Scientist: The target is a DUF1902 domain-containing protein from Micromonosporaceae: MSRAYRVIVTREDDAWLADVPDLPGTQTFARNLPSLDANVREAIALTEDLPEGAEVDLAISYEYRTGDA

The starting binder is a nanobody: QVQLQESGGGLVQAGGSLRLSCAASGRTSKILTMGWFRQAPGKEREFVATIYARAGNTYYTDSVKGRFTISRDNAKNTVYLQMNSLKPDDTAVYYCAALLPGSGSPSDAGAYAYWGQGTQVTVSS

The predicted pose of the binder on its target:
Amino acid sequence: MSRAYRVIVTREDDAWLADVPDLPGTQTFARNLPSLDANVREAIALTEDLPEGAEVDLAISYEYRTGDA
Amino acid sequence: QVQLQESGGGLVQAGGSLRLSCAASGRTSKILTMGWFRQAPGKEREFVATIYARAGNTYYTDSVKGRFTISRDNAKNTVYLQMNSLKPDDTAVYYCAALLPGSGSPSDAGAYAYWGQGTQVTVSS
């Protein structure tokens, strides 16, 4: 059974930033959310040593923050 | 485990163009991004552009956006930086770098595990 990866998304200037808490050091960014999703999936897949193409099947739960208050 | 070799640097007049190449060899299958950084004398190494190995998405620092294009060939082991409309402020040593997943942000030089030796780009006025 695949499990959902929590991905914390923040906005910084003109970029979206993503961090994957369950995979420390797995960070990425993009200028738009569709590109961010693709980049996050690739980063997780490479970290988990998944074959190319498997990233489309990852279950991801996005949590959008404006930074901690 | 990864070797990076830059080429294509040189001397060019302002307004001109250069194309840098970066050939990667070794264990390249775990590379998340390939990127270009540059360092002018007396300055810190600065992020220029990056490209994701699988998705192919690109990202540029604002000062080069619209002038520089990062790309890769069909073999995906060679990355290019097409530099157009060059300015004297673009003068620097340009470094190719490779990021492994889990090492930090693709725009952070400190996150990159593998570096080439650099190629000099000099833009004269």

Numbering runs sequentially along each chain. Where do they meet?

Colleague: The binder's CDR1 and CDR2 lie against the target helix bearing N39, E42 and L46. CDR3 follows the target's G25 and Q27, and both CDR2 and CDR3 touch its strand residue F29. All structures here are computed rather than measured, so every effect on binding is a prediction. Each variant is compared with the parent, the best design so far.

Scientist: Take Y to F at position 52. The binder's Y52 hydrogen-bonds to target T28 and the F29 backbone, and rests against N39. Better, worse or a tie?

Colleague: A predicted tie, so the parent stays. F52 gives up the hydrogen bonds but packs against T28 and N39, suggesting that the ring matters more than the hydroxyl.

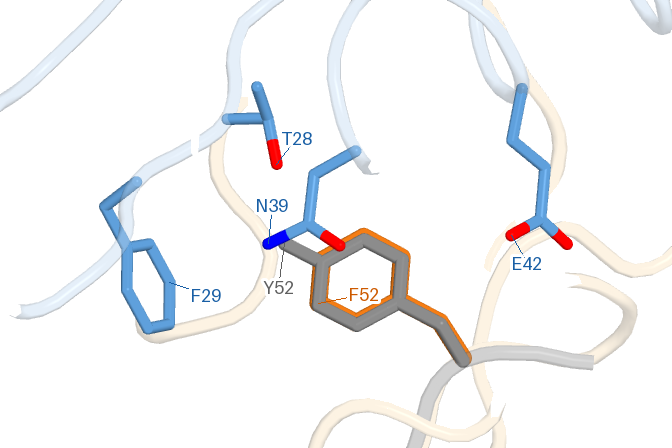
Y to F at binder position 52 beside target T28, F29, N39 and E42, with the old side chain gray, the new one orange and the target blue. In every panel, a dashed line is a polar contact in that particular model; the text goes by what most predictions agree on, which may be fewer bonds.

Scientist: How does G to V at position 102 affect recognition? This CDR3 glycine only grazes target P24, G25, T26 and T47.

Colleague: Predicted recognition suffers, and the variant has no reliable placement on the target. A branched side chain may be too bulky where the loop runs so close.

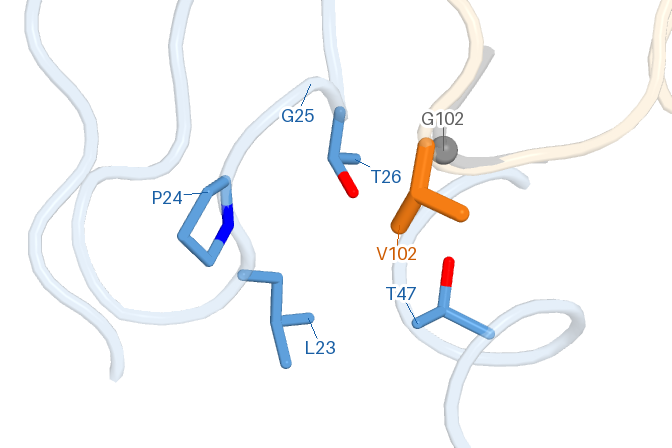
G to V at position 102, with target P24, G25, T26 and T47.

Scientist: The binder's G104 makes a backbone-to-backbone hydrogen bond with target G25. Would G to K at position 104 bind less well than the parent?

Colleague: Yes, less well in the prediction, and its docking is uncertain. That backbone pairing may need glycine's small size or its freedom to bend.

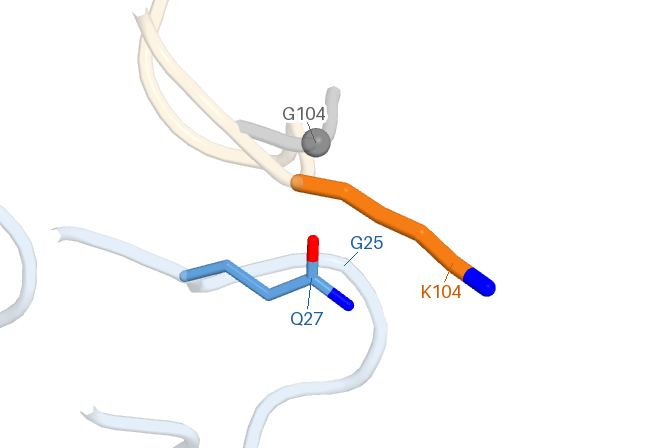
G to K at position 104, overlaid on the parent's pose near target G25 and Q27.

Scientist: Now K to Y at position 30 with Y to N at position 52. K30 hydrogen-bonds to the target's L46 backbone, and Y52 meets T28, F29 and N39. Do we lose affinity?

Colleague: Yes, predicted affinity falls, with no dependable pose. Losing the ring at 52 is a plausible cause, but either swap could be responsible.

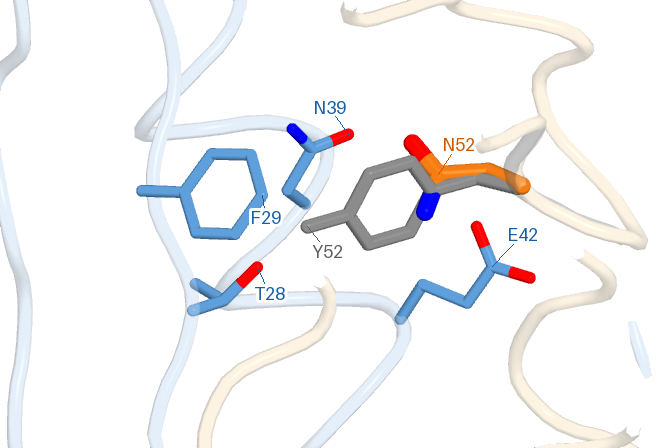
Y to N at position 52, overlaid on the parent's pose among target T28, F29, N39 and E42.

Scientist: Back to the glycine paired with target G25. Is G to H at position 104 enhancing, neutral or detrimental?

Colleague: Detrimental, as modelled, and the binding arrangement is unresolved. Histidine and lysine differ in shape and chemistry, so their shared setback points to the loss of glycine itself.

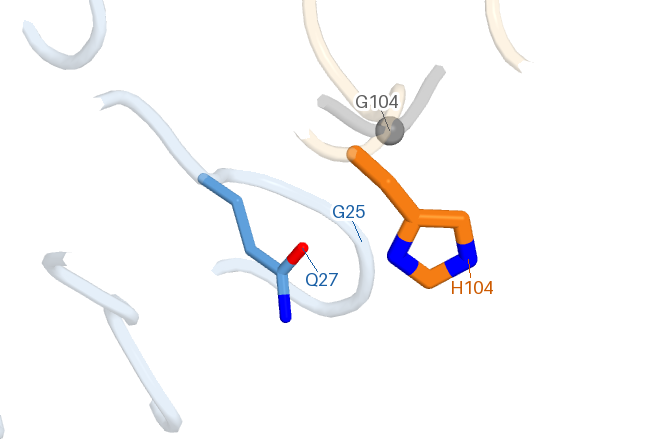
G to H at position 104, near target G25 and Q27.

Scientist: Try G to L at position 104 with P to S at position 106. G104 bonds to target G25, and P106 lies against F29. How would you tag it?

Colleague: Worse, by prediction, with no trustworthy complex. That fits a need for glycine at 104, though removing proline could also loosen the loop and its contact with F29.

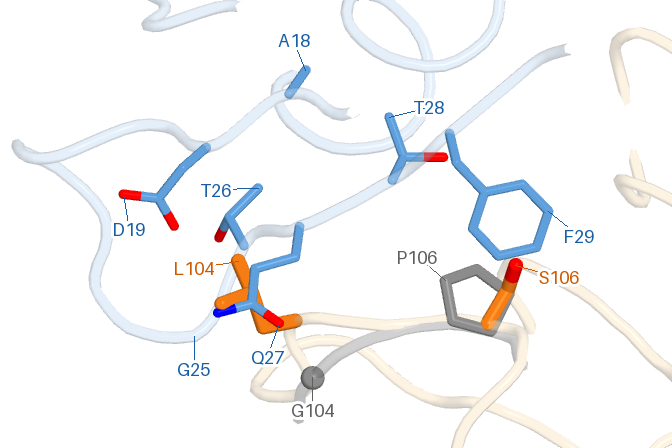
G to L at position 104 and P to S at position 106, overlaid on the parent's pose along target G25 to F29.

Scientist: Consider Y to F at position 52, G to A at position 102 and S to K at position 105. Y52 meets target T28, F29 and N39, G102 skims P24 to T26 and T47, and the S105 backbone bonds to Q27. What happens to recognition?

Colleague: It is predicted to improve, and this becomes the parent. K105 keeps the Q27 bond, forms a salt bridge with target E12 and leans on F29. F52 packs against T28, N39 and E42, while A102 stays in light contact, apparently fitting where valine may not. The new reach at 105 could explain the gain, but it isn't isolated.

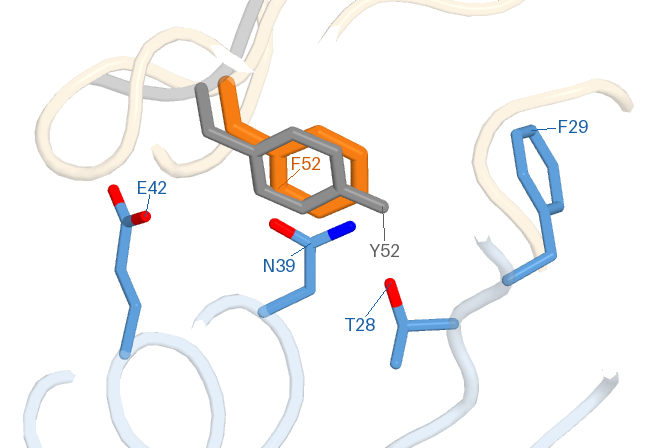
Y to F at position 52, among target T28, F29, N39 and E42.

Scientist: With F52 against target T28, N39 and E42, would going back, F to Y at position 52, weaken binding?

Colleague: No, it is expected to bind about as well, and the parent keeps F52. Tyrosine holds that packing and restores a hydrogen bond to T28, to no evident benefit. The preceding gain therefore probably comes from 102, 105 or both.

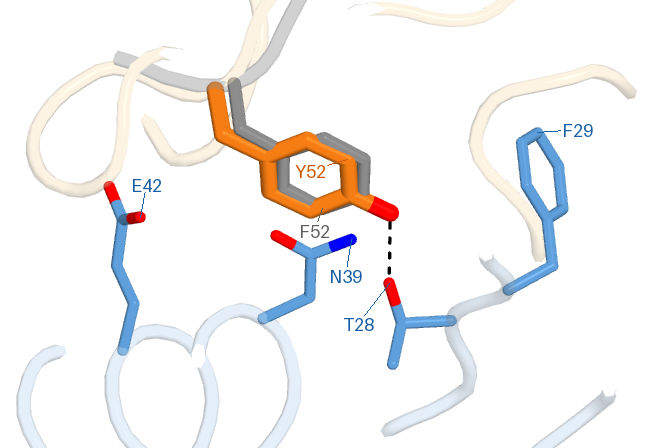
F to Y at position 52, with target T28, F29, N39 and E42.

Scientist: The binder's S29, in CDR1, just brushes target L46. Does S to L at position 29 cost affinity?

Colleague: Yes, predicted affinity falls sharply, and the pose becomes unreliable. So light a contact doesn't explain that. Leucine might disturb the shape of CDR1 itself.

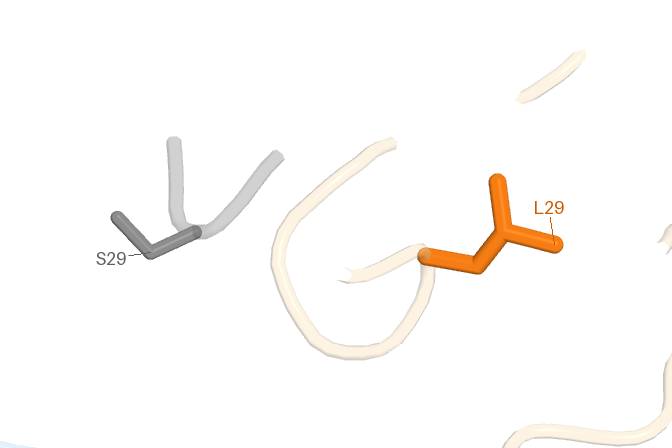
S to L at position 29, overlaid on the parent's pose, with no target residue near enough to draw.

Scientist: How would you classify G to P at position 104, where the backbone pairs with target G25?

Colleague: Strongly detrimental in the prediction, with no convincing placement. Proline restricts the backbone and has no amide hydrogen to donate, so it probably suits this pairing poorly.

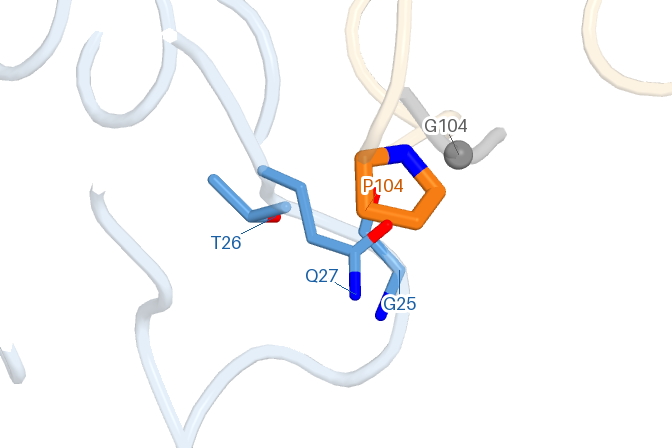
G to P at position 104, overlaid on the parent's pose by target G25, T26 and Q27.

Scientist: F52 sits against target T28, N39 and E42. Is F to H at position 52 better, worse or a tie?

Colleague: Far worse, as computed, and how it would dock is unclear. Histidine is smaller and more polar than phenylalanine or tyrosine, so this spot seems to need a larger, more hydrophobic ring.

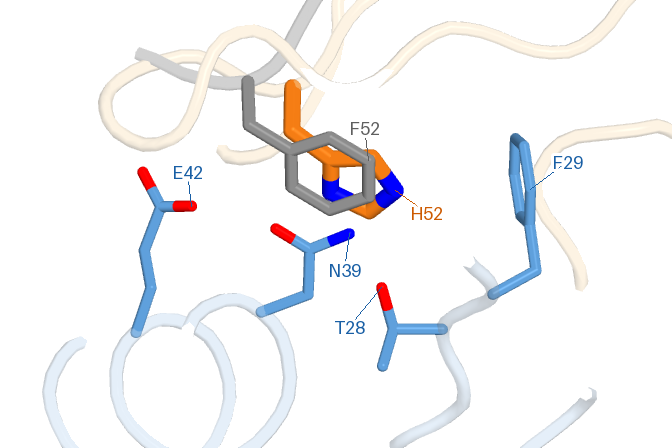
F to H at position 52, among target T28, F29, N39 and E42.

Scientist: What do Y to D at position 59 and G to R at position 104 do to recognition? Y59 covers target A15, F29 and R31, and G104 bonds to G25.

Colleague: Predicted recognition suffers badly, leaving no credible pose. Given the other replacements of G104, arginine alone could account for it, so we learn little about aspartate at 59.

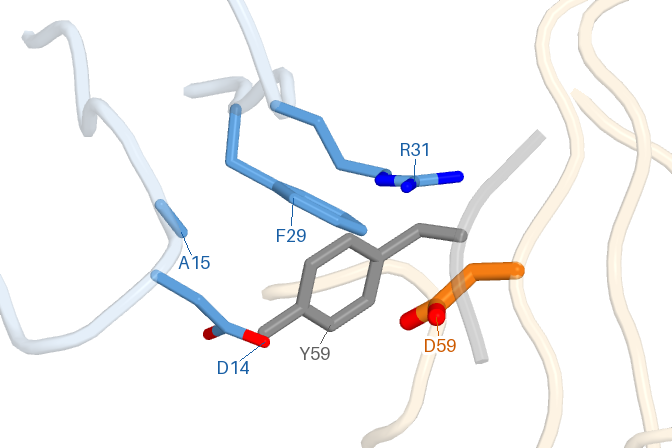
Y to D at position 59, near target D14, A15, F29 and R31.

Scientist: K105 has its salt bridge to target E12, its backbone bond to Q27 and contact with F29. Would K to I at position 105 bind less well?

Colleague: No, it is predicted to bind better, and it becomes the parent. I105 loses the salt bridge, keeps the Q27 bond and packs against T28 and F29. The binder's F52 also reaches F29, while P106 loses touch with T28. Hydrophobic packing on this strand seems worth more than the charge pair, and isoleucine's branching favors an extended backbone.

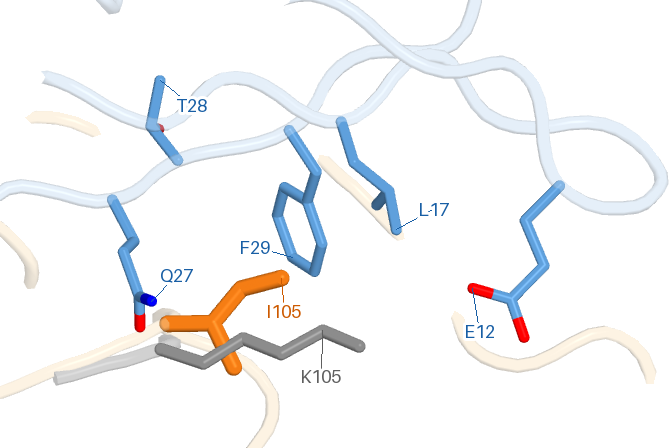
K to I at position 105, with target E12, L17, Q27, T28 and F29.

Scientist: Y59 now rests on target A15, F29, A30 and R31. If we make Y to E at position 59, do we lose affinity?

Colleague: No, predicted affinity rises, and the swap is carried forward. E59 still packs against F29 and A30, and hydrogen-bonds to the R31 backbone. Glutamate may suit this edge because it combines a short nonpolar stem with a hydrogen-bonding tip.

Other binder residues shift too. F47 gains contact with target F29 as F52 loses it, P106 regains T28, R54 bonds to the P51 backbone, and N57 loses a bond to the S35 backbone. The benefit may be spread out.

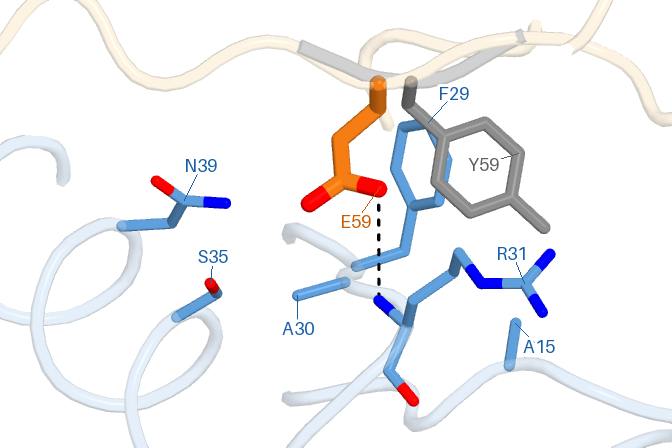
Y to E at position 59, beside target A15, F29, A30 and R31.

Scientist: Classify A to N at position 53 with R to W at position 54. Both old backbones bond to target E42. R54 also packs against E42, L46 and E52, bonds to the L50 and P51 backbones, and forms a salt bridge with E55.

Colleague: Enhancing, by prediction, giving a new parent. Both backbone bonds to E42 survive. W54 gives up arginine's other polar links and spreads across E42, A45, L46, P51, E52 and E55. Its broad ring probably suits the nonpolar surface among those acidic residues, though N53 may contribute too.

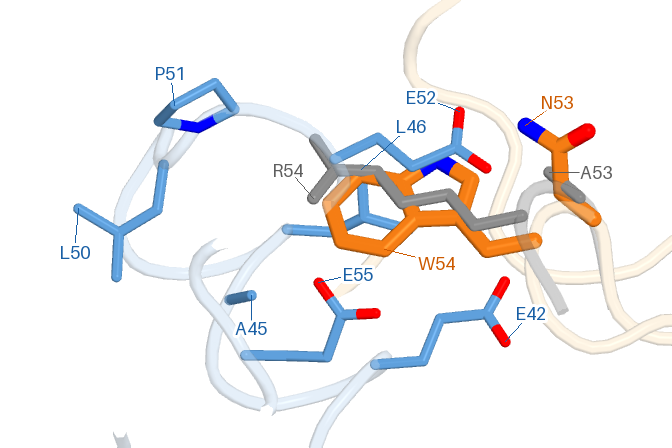
A to N at position 53 and R to W at position 54, with target E42, A45, L46, P51, E52 and E55.

Scientist: Take K to R at position 30, F to I at position 52 and P to M at position 106. K30 now forms a salt bridge with target D49, F52 touches N39 and E42, and P106 touches T28 and F29. Your tag?

Colleague: Much worse in the prediction, with no pose to rely on. Arginine preserves the charge, so I suspect the lost ring at 52 or the lost rigidity at 106, but the swaps can't be separated.

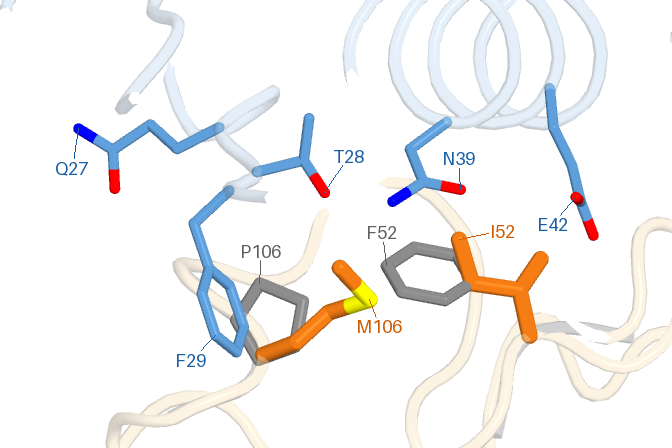
F to I at position 52 and P to M at position 106, overlaid on the parent's pose near target Q27, T28, F29, N39 and E42.

Scientist: How does recognition respond to S to T at position 29 with F to W at position 52? S29 grazes target L46, and F52 lies against N39 and E42.

Colleague: Modelled recognition improves, and both swaps are kept. T29 still only brushes L46. W52 retains N39 and E42, adds F29 and hydrogen-bonds to T28. At target R31, the binder's Y60 backbone takes over a bond from T58, D62 forms a salt bridge, and K65 brings a like charge close. Tryptophan spanning strand and helix is the likelier cause, although threonine may share the credit.

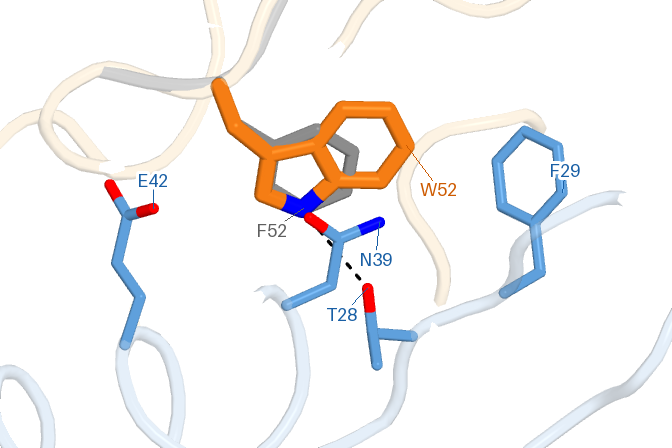
F to W at position 52, among target T28, F29, N39 and E42.

Scientist: Which design is best overall?

Colleague: That last variant, with a confidently modelled interface and far better predicted binding than the start. It carries T29, W52, N53, W54, E59, A102 and I105, and reads: QVQLQESGGGLVQAGGSLRLSCAASGRTTKILTMGWFRQAPGKEREFVATIWNWAGNTEYTDSVKGRFTISRDNAKNTVYLQMNSLKPDDTAVYYCAALLPASGIPSDAGAYAYWGQGTQVTVSS

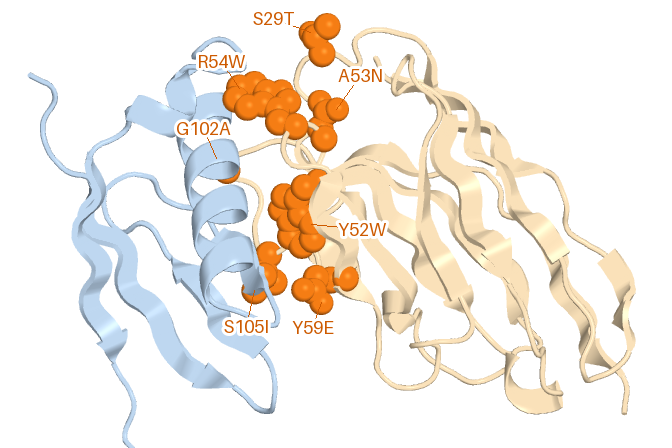
The whole final complex, target pale blue and binder pale orange, with side chains that differ from the start as orange spheres.

Scientist: So what does this target want from a binder?

Colleague: The predictions favor hydrophobic packing around preserved backbone hydrogen bonds. Target F29 is a hub, met by the binder's F47, T50, W52, E59, I105, P106 and S107. Position 52 suits a large aromatic side chain, and 105 does better with isoleucine than lysine. Along the target helix, the binder's L32, W54 and P101 cover L46, while the backbone of 53 to 55 holds E42. At the edges, binder E59 ends up paired with target R31, and binder K30 with target D49.

They also favor glycine at 104, whose backbone joins that of S103 in bonding to target G25, and small residues at 29 and 102. They argue against replacing G104, or using leucine at 29, valine at 102 or histidine at 52. Changes to P106 deserve caution, though they appear only alongside other swaps.